Mutating a minibinder against a 2'-5' RNA ligase related enzyme

A histidine on a loop, just ahead of a strand, marked the binding site on this 2'-5' RNA ligase related enzyme from Thermoproteus tenax. The binder was a 67-residue minibinder with one strand and two helices.

Target sequence: MEGFRPVKPHITLLKLRRPIETTVSARRFLATLGEVVILPSRSKPRFIALEAKPYSDFLSLRRALEVAVGGSLEERYIEFRPHATLYSVRLKRPSEDELEPALREAASLRGFSFEVREVHLVDTTGGEYKSLRSIKLA

Starting binder: MRRRRRPGFDIRVFSDENAPYLLEELYDYLLFARARGAADDPEGQEEIERYKARLQEEFERYQREEQ

All structures and effects described here came from computational prediction, and none was measured. Each mutant carried one binder mutation and was compared with the incumbent, the best design up to that point.

With Ala39→Leu, predicted binding came out about equal to that of the starting design. The alanine, on the binder's first helix, had touched target Arg104 and hydrogen-bonded to it through the backbone. Leucine lay against target Glu105 instead, an apparently even trade, and was not kept.

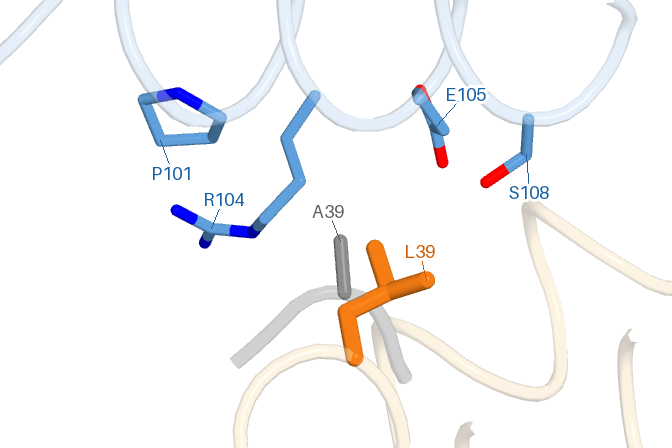
Ala39→Leu near target Arg104 and Glu105, with the old side chain gray, the new one orange and target residues blue. Only one of the repeated predictions is pictured each time, with dashes for its possible hydrogen bonds; only those that persist from model to model count as bonds in the text.

Arg12→Asn made the modelled binder stick far more tightly. On the binder's strand, arginine had hydrogen-bonded to target His10 and Thr12. Asparagine gave up His10 but kept the Thr12 bond, the packing on target Ile11, Val122 and Tyr129, and the backbone bond to target His120. The long, charged side chain may have been an awkward fit. This mutant became the incumbent.

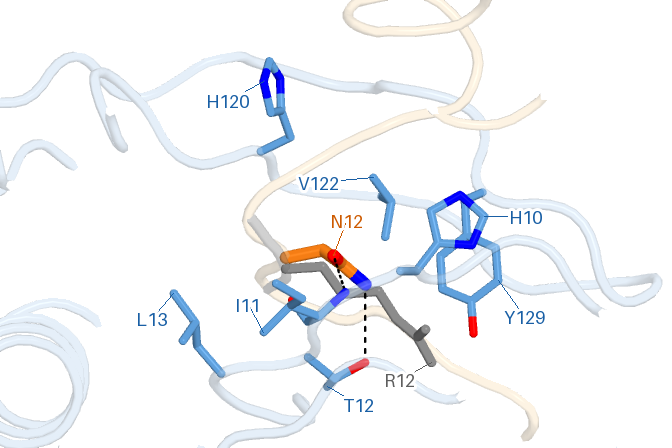
Arg12→Asn with target His10, Thr12, His120, Val122 and Tyr129.

Following Arg2→Ser, the target was predicted to be bound about as well as before. Neither residue, near the binder's N-terminus, made a lasting contact with the target, and the incumbent stayed.

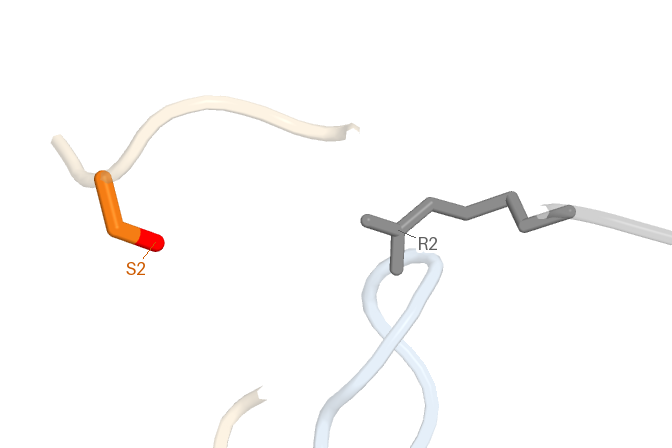
Arg2→Ser, with the old binder laid onto the new pose and no target residue close enough to draw.

On the prediction, Arg34→Ala made binding much weaker. From the first helix, arginine had hydrogen-bonded to the backbone of target Met1 and Phe4, rested on target Pro6 and formed a salt bridge with target Glu105. Alanine merely touched Met1. A methyl group has neither the reach nor the hydrogen-bond donors to tie these parts together, which probably explained the loss.

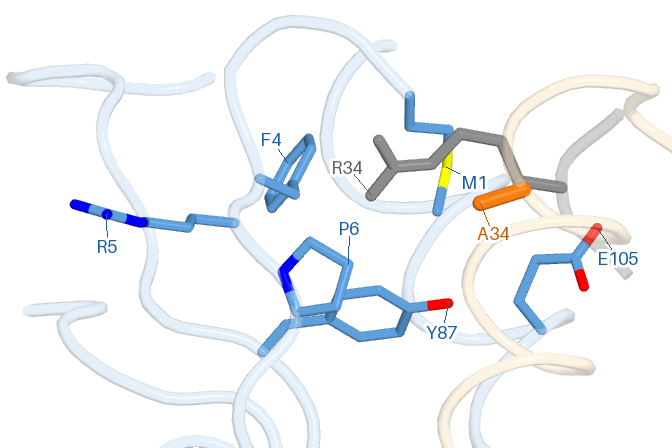
Arg34→Ala with target Met1, Phe4, Pro6 and Glu105.

With Leu26→Met, computed binding came out weaker than for the incumbent. This first-helix leucine had packed against target Pro9, Leu109 and Phe112, and methionine lost Leu109. Both side chains are hydrophobic, so the branched shape of leucine seemed to matter.

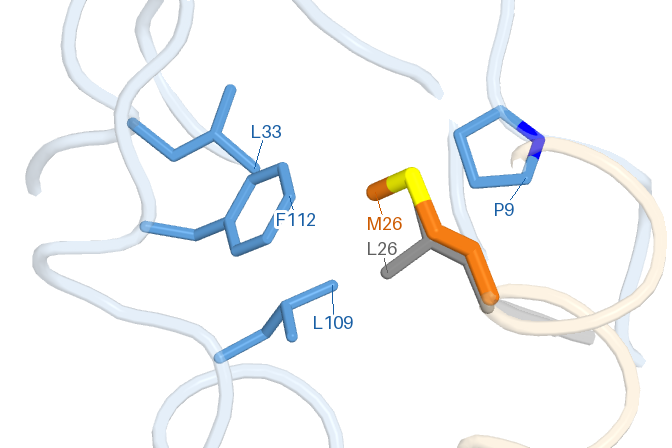
Leu26→Met with target Pro9, Leu109 and Phe112.

Phe59→Glu left the binder sticking far less tightly in the model. The ring, on the second helix, had lain against target Phe112 and Phe114, whereas glutamate reached only Phe114. Besides shrinking the contact, this put a charge against an oily surface, where shedding water was likely to be costly.

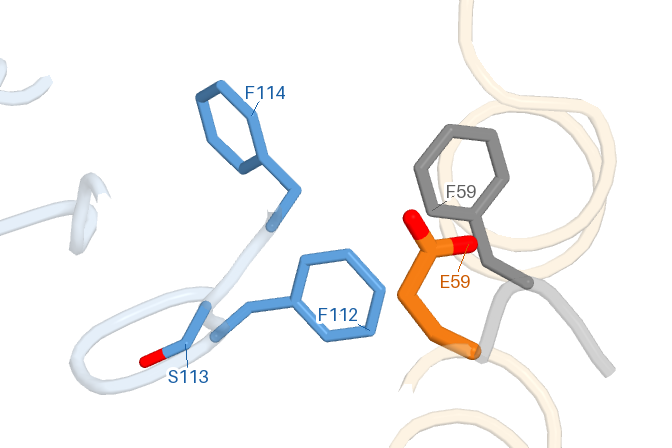
Phe59→Glu with target Phe112 and Phe114.

Following Asp10→Ile, the target was expected to be bound less well. On the strand, isoleucine kept aspartate's backbone bond to target Val122 and its packing on target Thr12 and Thr124, and added contacts with target Lys15, Val122 and Tyr129. More contact was therefore no guarantee of improvement. An acid may simply have suited the neighborhood of Lys15 better.

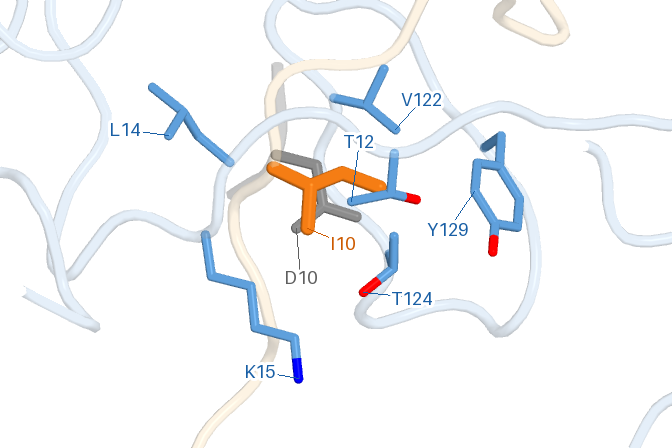
Asp10→Ile with target Thr12, Lys15, Val122, Thr124 and Tyr129.

According to the prediction, Asn18→His made binding weaker. In the loop after the binder's strand, asparagine had hydrogen-bonded to target His120 and Ser131. Histidine still touched His120 but exchanged those bonds for one to target Glu118. The compact amide perhaps fitted between its partners better than a ring could.

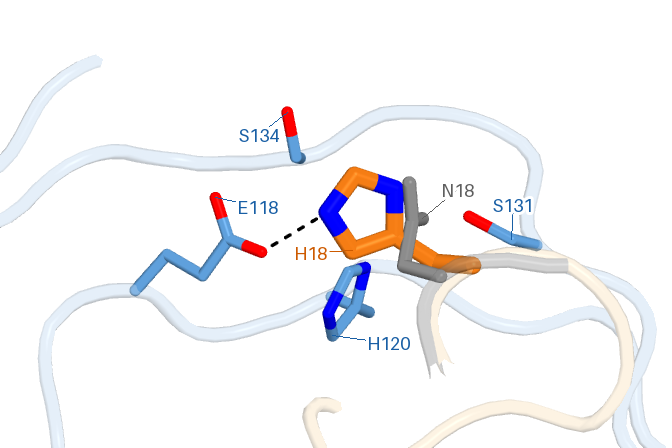
Asn18→His with target Glu118, His120 and Ser131.

With Tyr27→Trp, modelled binding came out far weaker. The tyrosine, on the first helix, had covered target Pro6 and Val7. Tryptophan left that loop for target Leu86, Tyr87, Glu105, Ala106 and Leu109, while binder Leu23 lost touch with target Lys8 and His10. The larger ring apparently disturbed the seating of the helix.

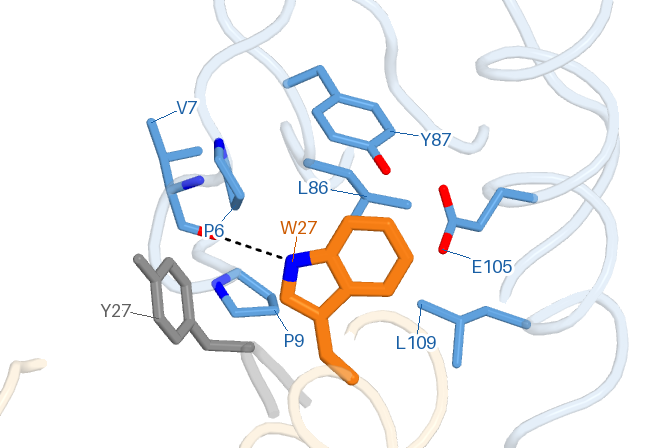
Tyr27→Trp with target Pro6, Val7, Leu86, Tyr87, Glu105 and Leu109.

Phe14→Val made the binder stick less tightly, as computed. Just past the strand, phenylalanine had packed on target Phe114. Valine met target His120 and Val122 instead, and binder Val13 and Ser15 lost contacts on either side. A small branched side chain seemed a poor substitute for the broad ring.

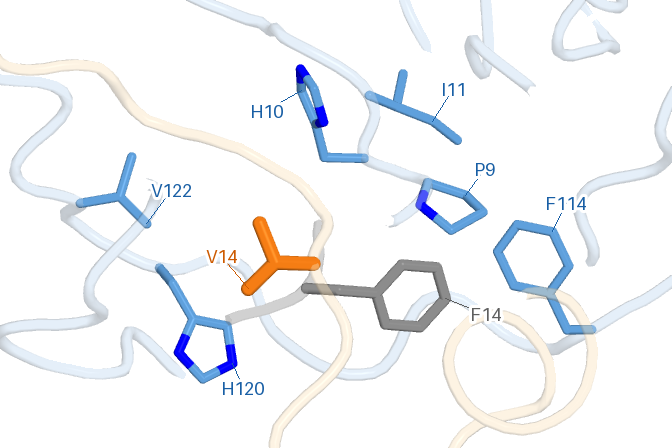
Phe14→Val with target Phe114, His120 and Val122.

Following Phe9→Tyr, the target was predicted to be held about as well as by the incumbent. Both rings, on the strand, packed against target Arg18, Pro19, Asp123 and Leu132, and the backbone bond to target Leu16 persisted. The added hydroxyl found no partner on the target, and phenylalanine stayed.

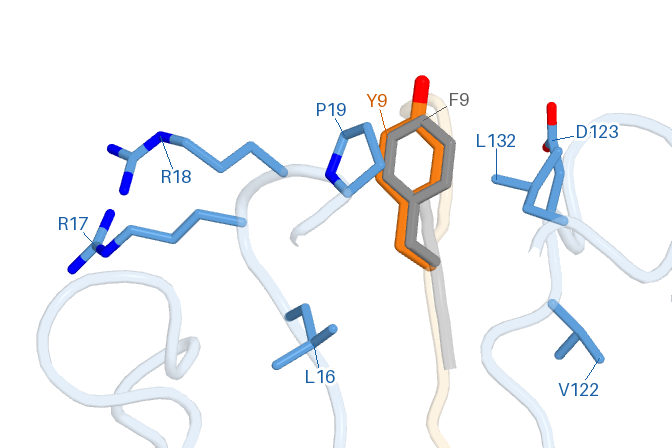
Phe9→Tyr with target Leu16, Arg18, Pro19, Asp123 and Leu132.

On the prediction, Gln63→Asn made binding stronger. Glutamine, on the second helix, had hydrogen-bonded to the backbone of target Glu115. Asparagine kept that bond, added one to the backbone of target Ser113, and packed on target Phe114 in place of Glu115 and Arg117. The shorter amide appeared better matched to this strand edge, and the mutant became the incumbent.

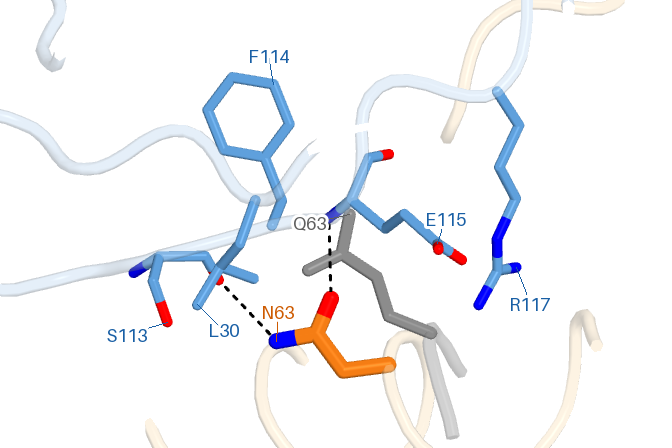
Gln63→Asn, with the old binder laid onto the new pose, beside target Ser113, Phe114, Glu115 and Arg117.

With Lys52→Glu, predicted binding came out far weaker. This second-helix lysine had hydrogen-bonded to target Ser108 and lain across target Leu109 and Phe112. Glutamate retained only Phe112, and binder Tyr29 lost its hold on target Glu105. The shorter reach probably hurt, as perhaps did a negative charge near Glu105.

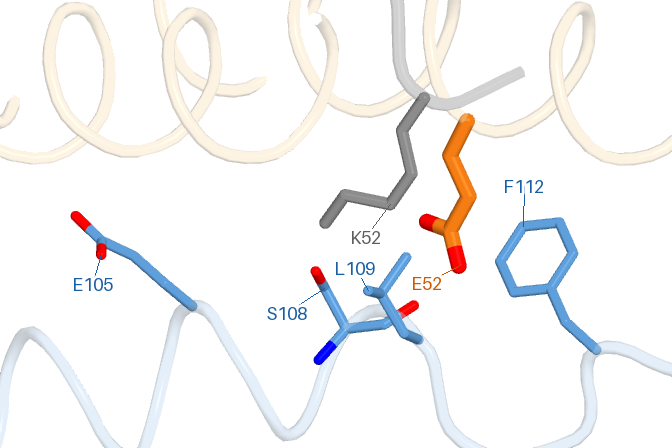
Lys52→Glu with target Glu105, Ser108, Leu109 and Phe112.

Glu66→His made the modelled binder stick much less tightly. Near the binder's C-terminus, glutamate had made a salt bridge and a backbone hydrogen bond with target Arg117. Histidine only rested against it, and binder Tyr62 and Asn63 lost their backbone bonds to the same arginine. This end of the binder seemed to have loosened.

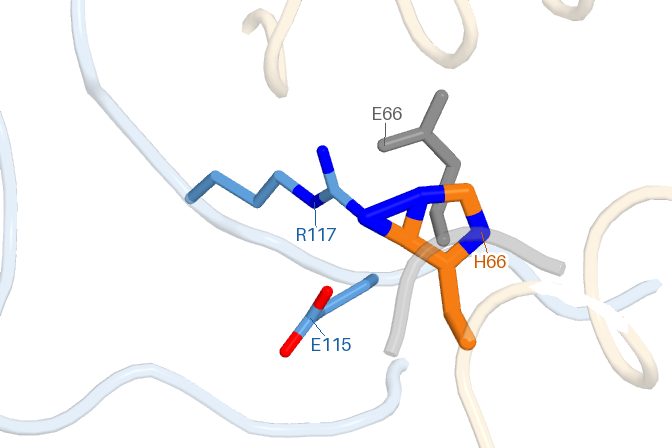
Glu66→His, with the old binder laid onto the new pose, beside target Glu115 and Arg117.

Following Arg6→Pro, the target was expected to be bound about as well as before. Neither side chain, in the loop ahead of the strand, had a consistent partner on the target. Even rigid proline was tolerated there, though it was not adopted.

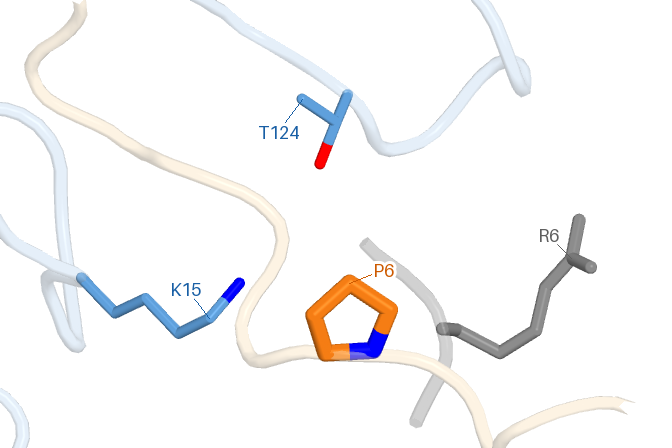
Arg6→Pro, with the old binder laid onto the new pose, near target Lys15 and Thr124.

In the prediction, Glu66→Asp left binding essentially unchanged. Aspartate made no lasting target contact, although binder Tyr62 gained a hydrogen bond to target Arg117. The salt bridge was thus dispensable, and its loss alone could not explain the histidine result. Keeping a negative charge nearby, or avoiding a ring, may have mattered more. Glutamate stayed.

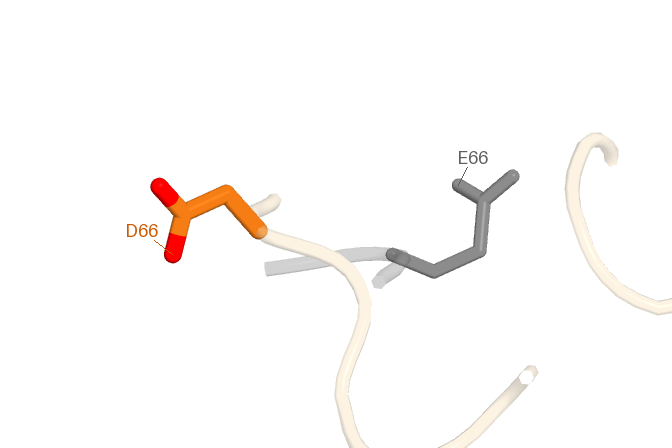
Glu66→Asp, with the old binder laid onto the new pose and no target residue close enough to draw.

With Asn12→Gly, computed binding came out stronger than for the incumbent. Glycine lost asparagine's packing on target Thr12 and Val122 but kept the backbone bond to target His120. Binder Phe14 now reached His120, and binder Ile11 reached target Leu121 while leaving Leu14. Glycine is usually unfavorable in a strand, but each shortening at this position had helped, suggesting that its neighbors benefited from the room. This mutant became the incumbent.

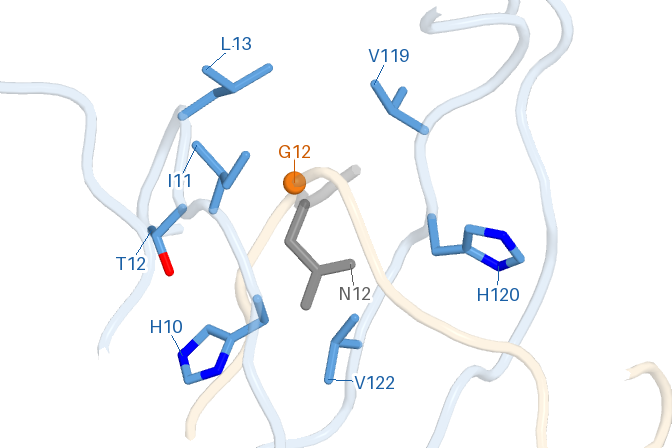
Asn12→Gly with target Thr12, His120 and Val122.

Arg5→Glu left the binder sticking about as tightly in the model. Arginine, in the N-terminal loop, had made no regular contact. Glutamate touched target Thr125 and Gly126 and hydrogen-bonded to the latter's backbone. These peripheral contacts apparently added little, and the mutation was not kept.

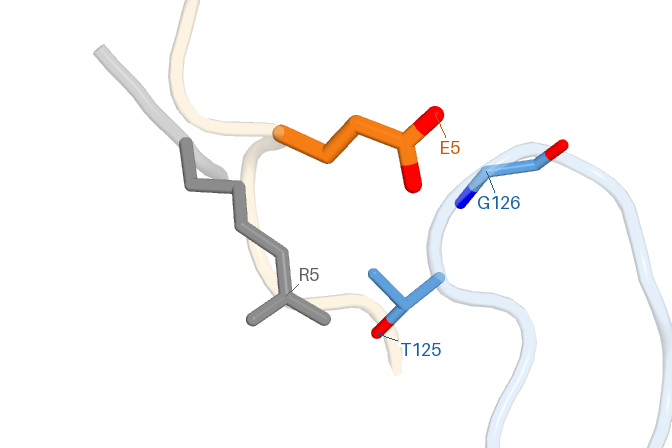
Arg5→Glu with target Thr125 and Gly126.

Following Phe59→Met, the target was predicted to be bound less well. Methionine touched target Phe112 but not Phe114, which binder Tyr62 also lost. Like glutamate earlier, it met only one of the two rings, though at a smaller cost. Hydrophobicity seemed to help, but only phenylalanine spanned both.

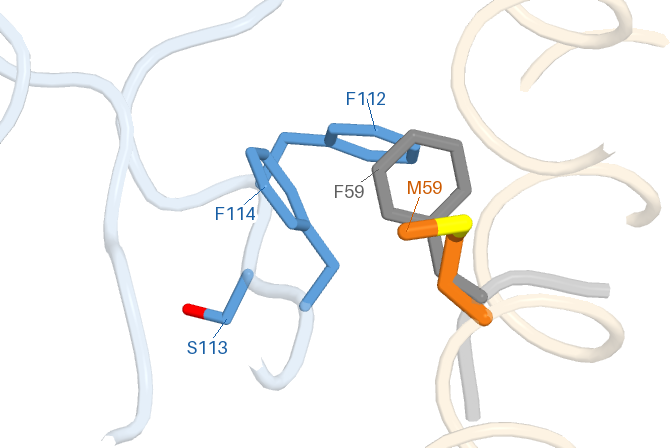
Phe59→Met with target Phe112 and Phe114.

The best design overall carried Arg12→Gly/Gln63→Asn, with position 12 changed by way of asparagine. It was predicted to bind far better than the starting design, with a confidently modelled interface.

Final binder: MRRRRRPGFDIGVFSDENAPYLLEELYDYLLFARARGAADDPEGQEEIERYKARLQEEFERYNREEQ

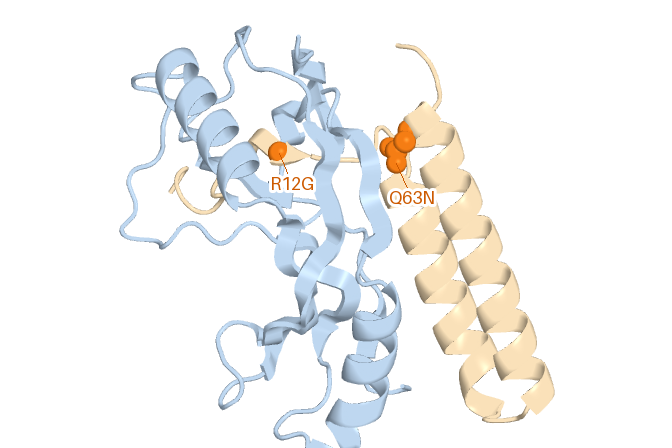
The final complex, with the target pale blue, the binder pale orange and the positions that differ from the start as orange spheres.

The predictions favored a binder strand held by backbone hydrogen bonds from positions 8 to 13, with an aromatic ring at 9, aspartate over isoleucine at 10, and as little side chain as possible at 12. Phenylalanine was preferred at 14, where it finally lay among target His10, His120, Val122, Tyr129 and Ser131. Asparagine was preferred at 18, although that contact was absent from the final model.

On the binder's helices, the predictions favored Leu26 against target Pro9 and Leu109, Tyr27 over the loop around target Pro6, and Phe59 across target Phe112 and Phe114. They also favored polar side chains of the appropriate reach: Arg34 to the target's N-terminal backbone, Lys52 to target Ser108, and Asn63 to the backbone of target Ser113 and Glu115. Either acid served at 66, while the mutations at 2, 5, 6 and 39 made little difference. The changes most strongly disfavored were truncating binder Arg34, enlarging Tyr27, placing an acid at 52 or 59, and putting histidine at 66.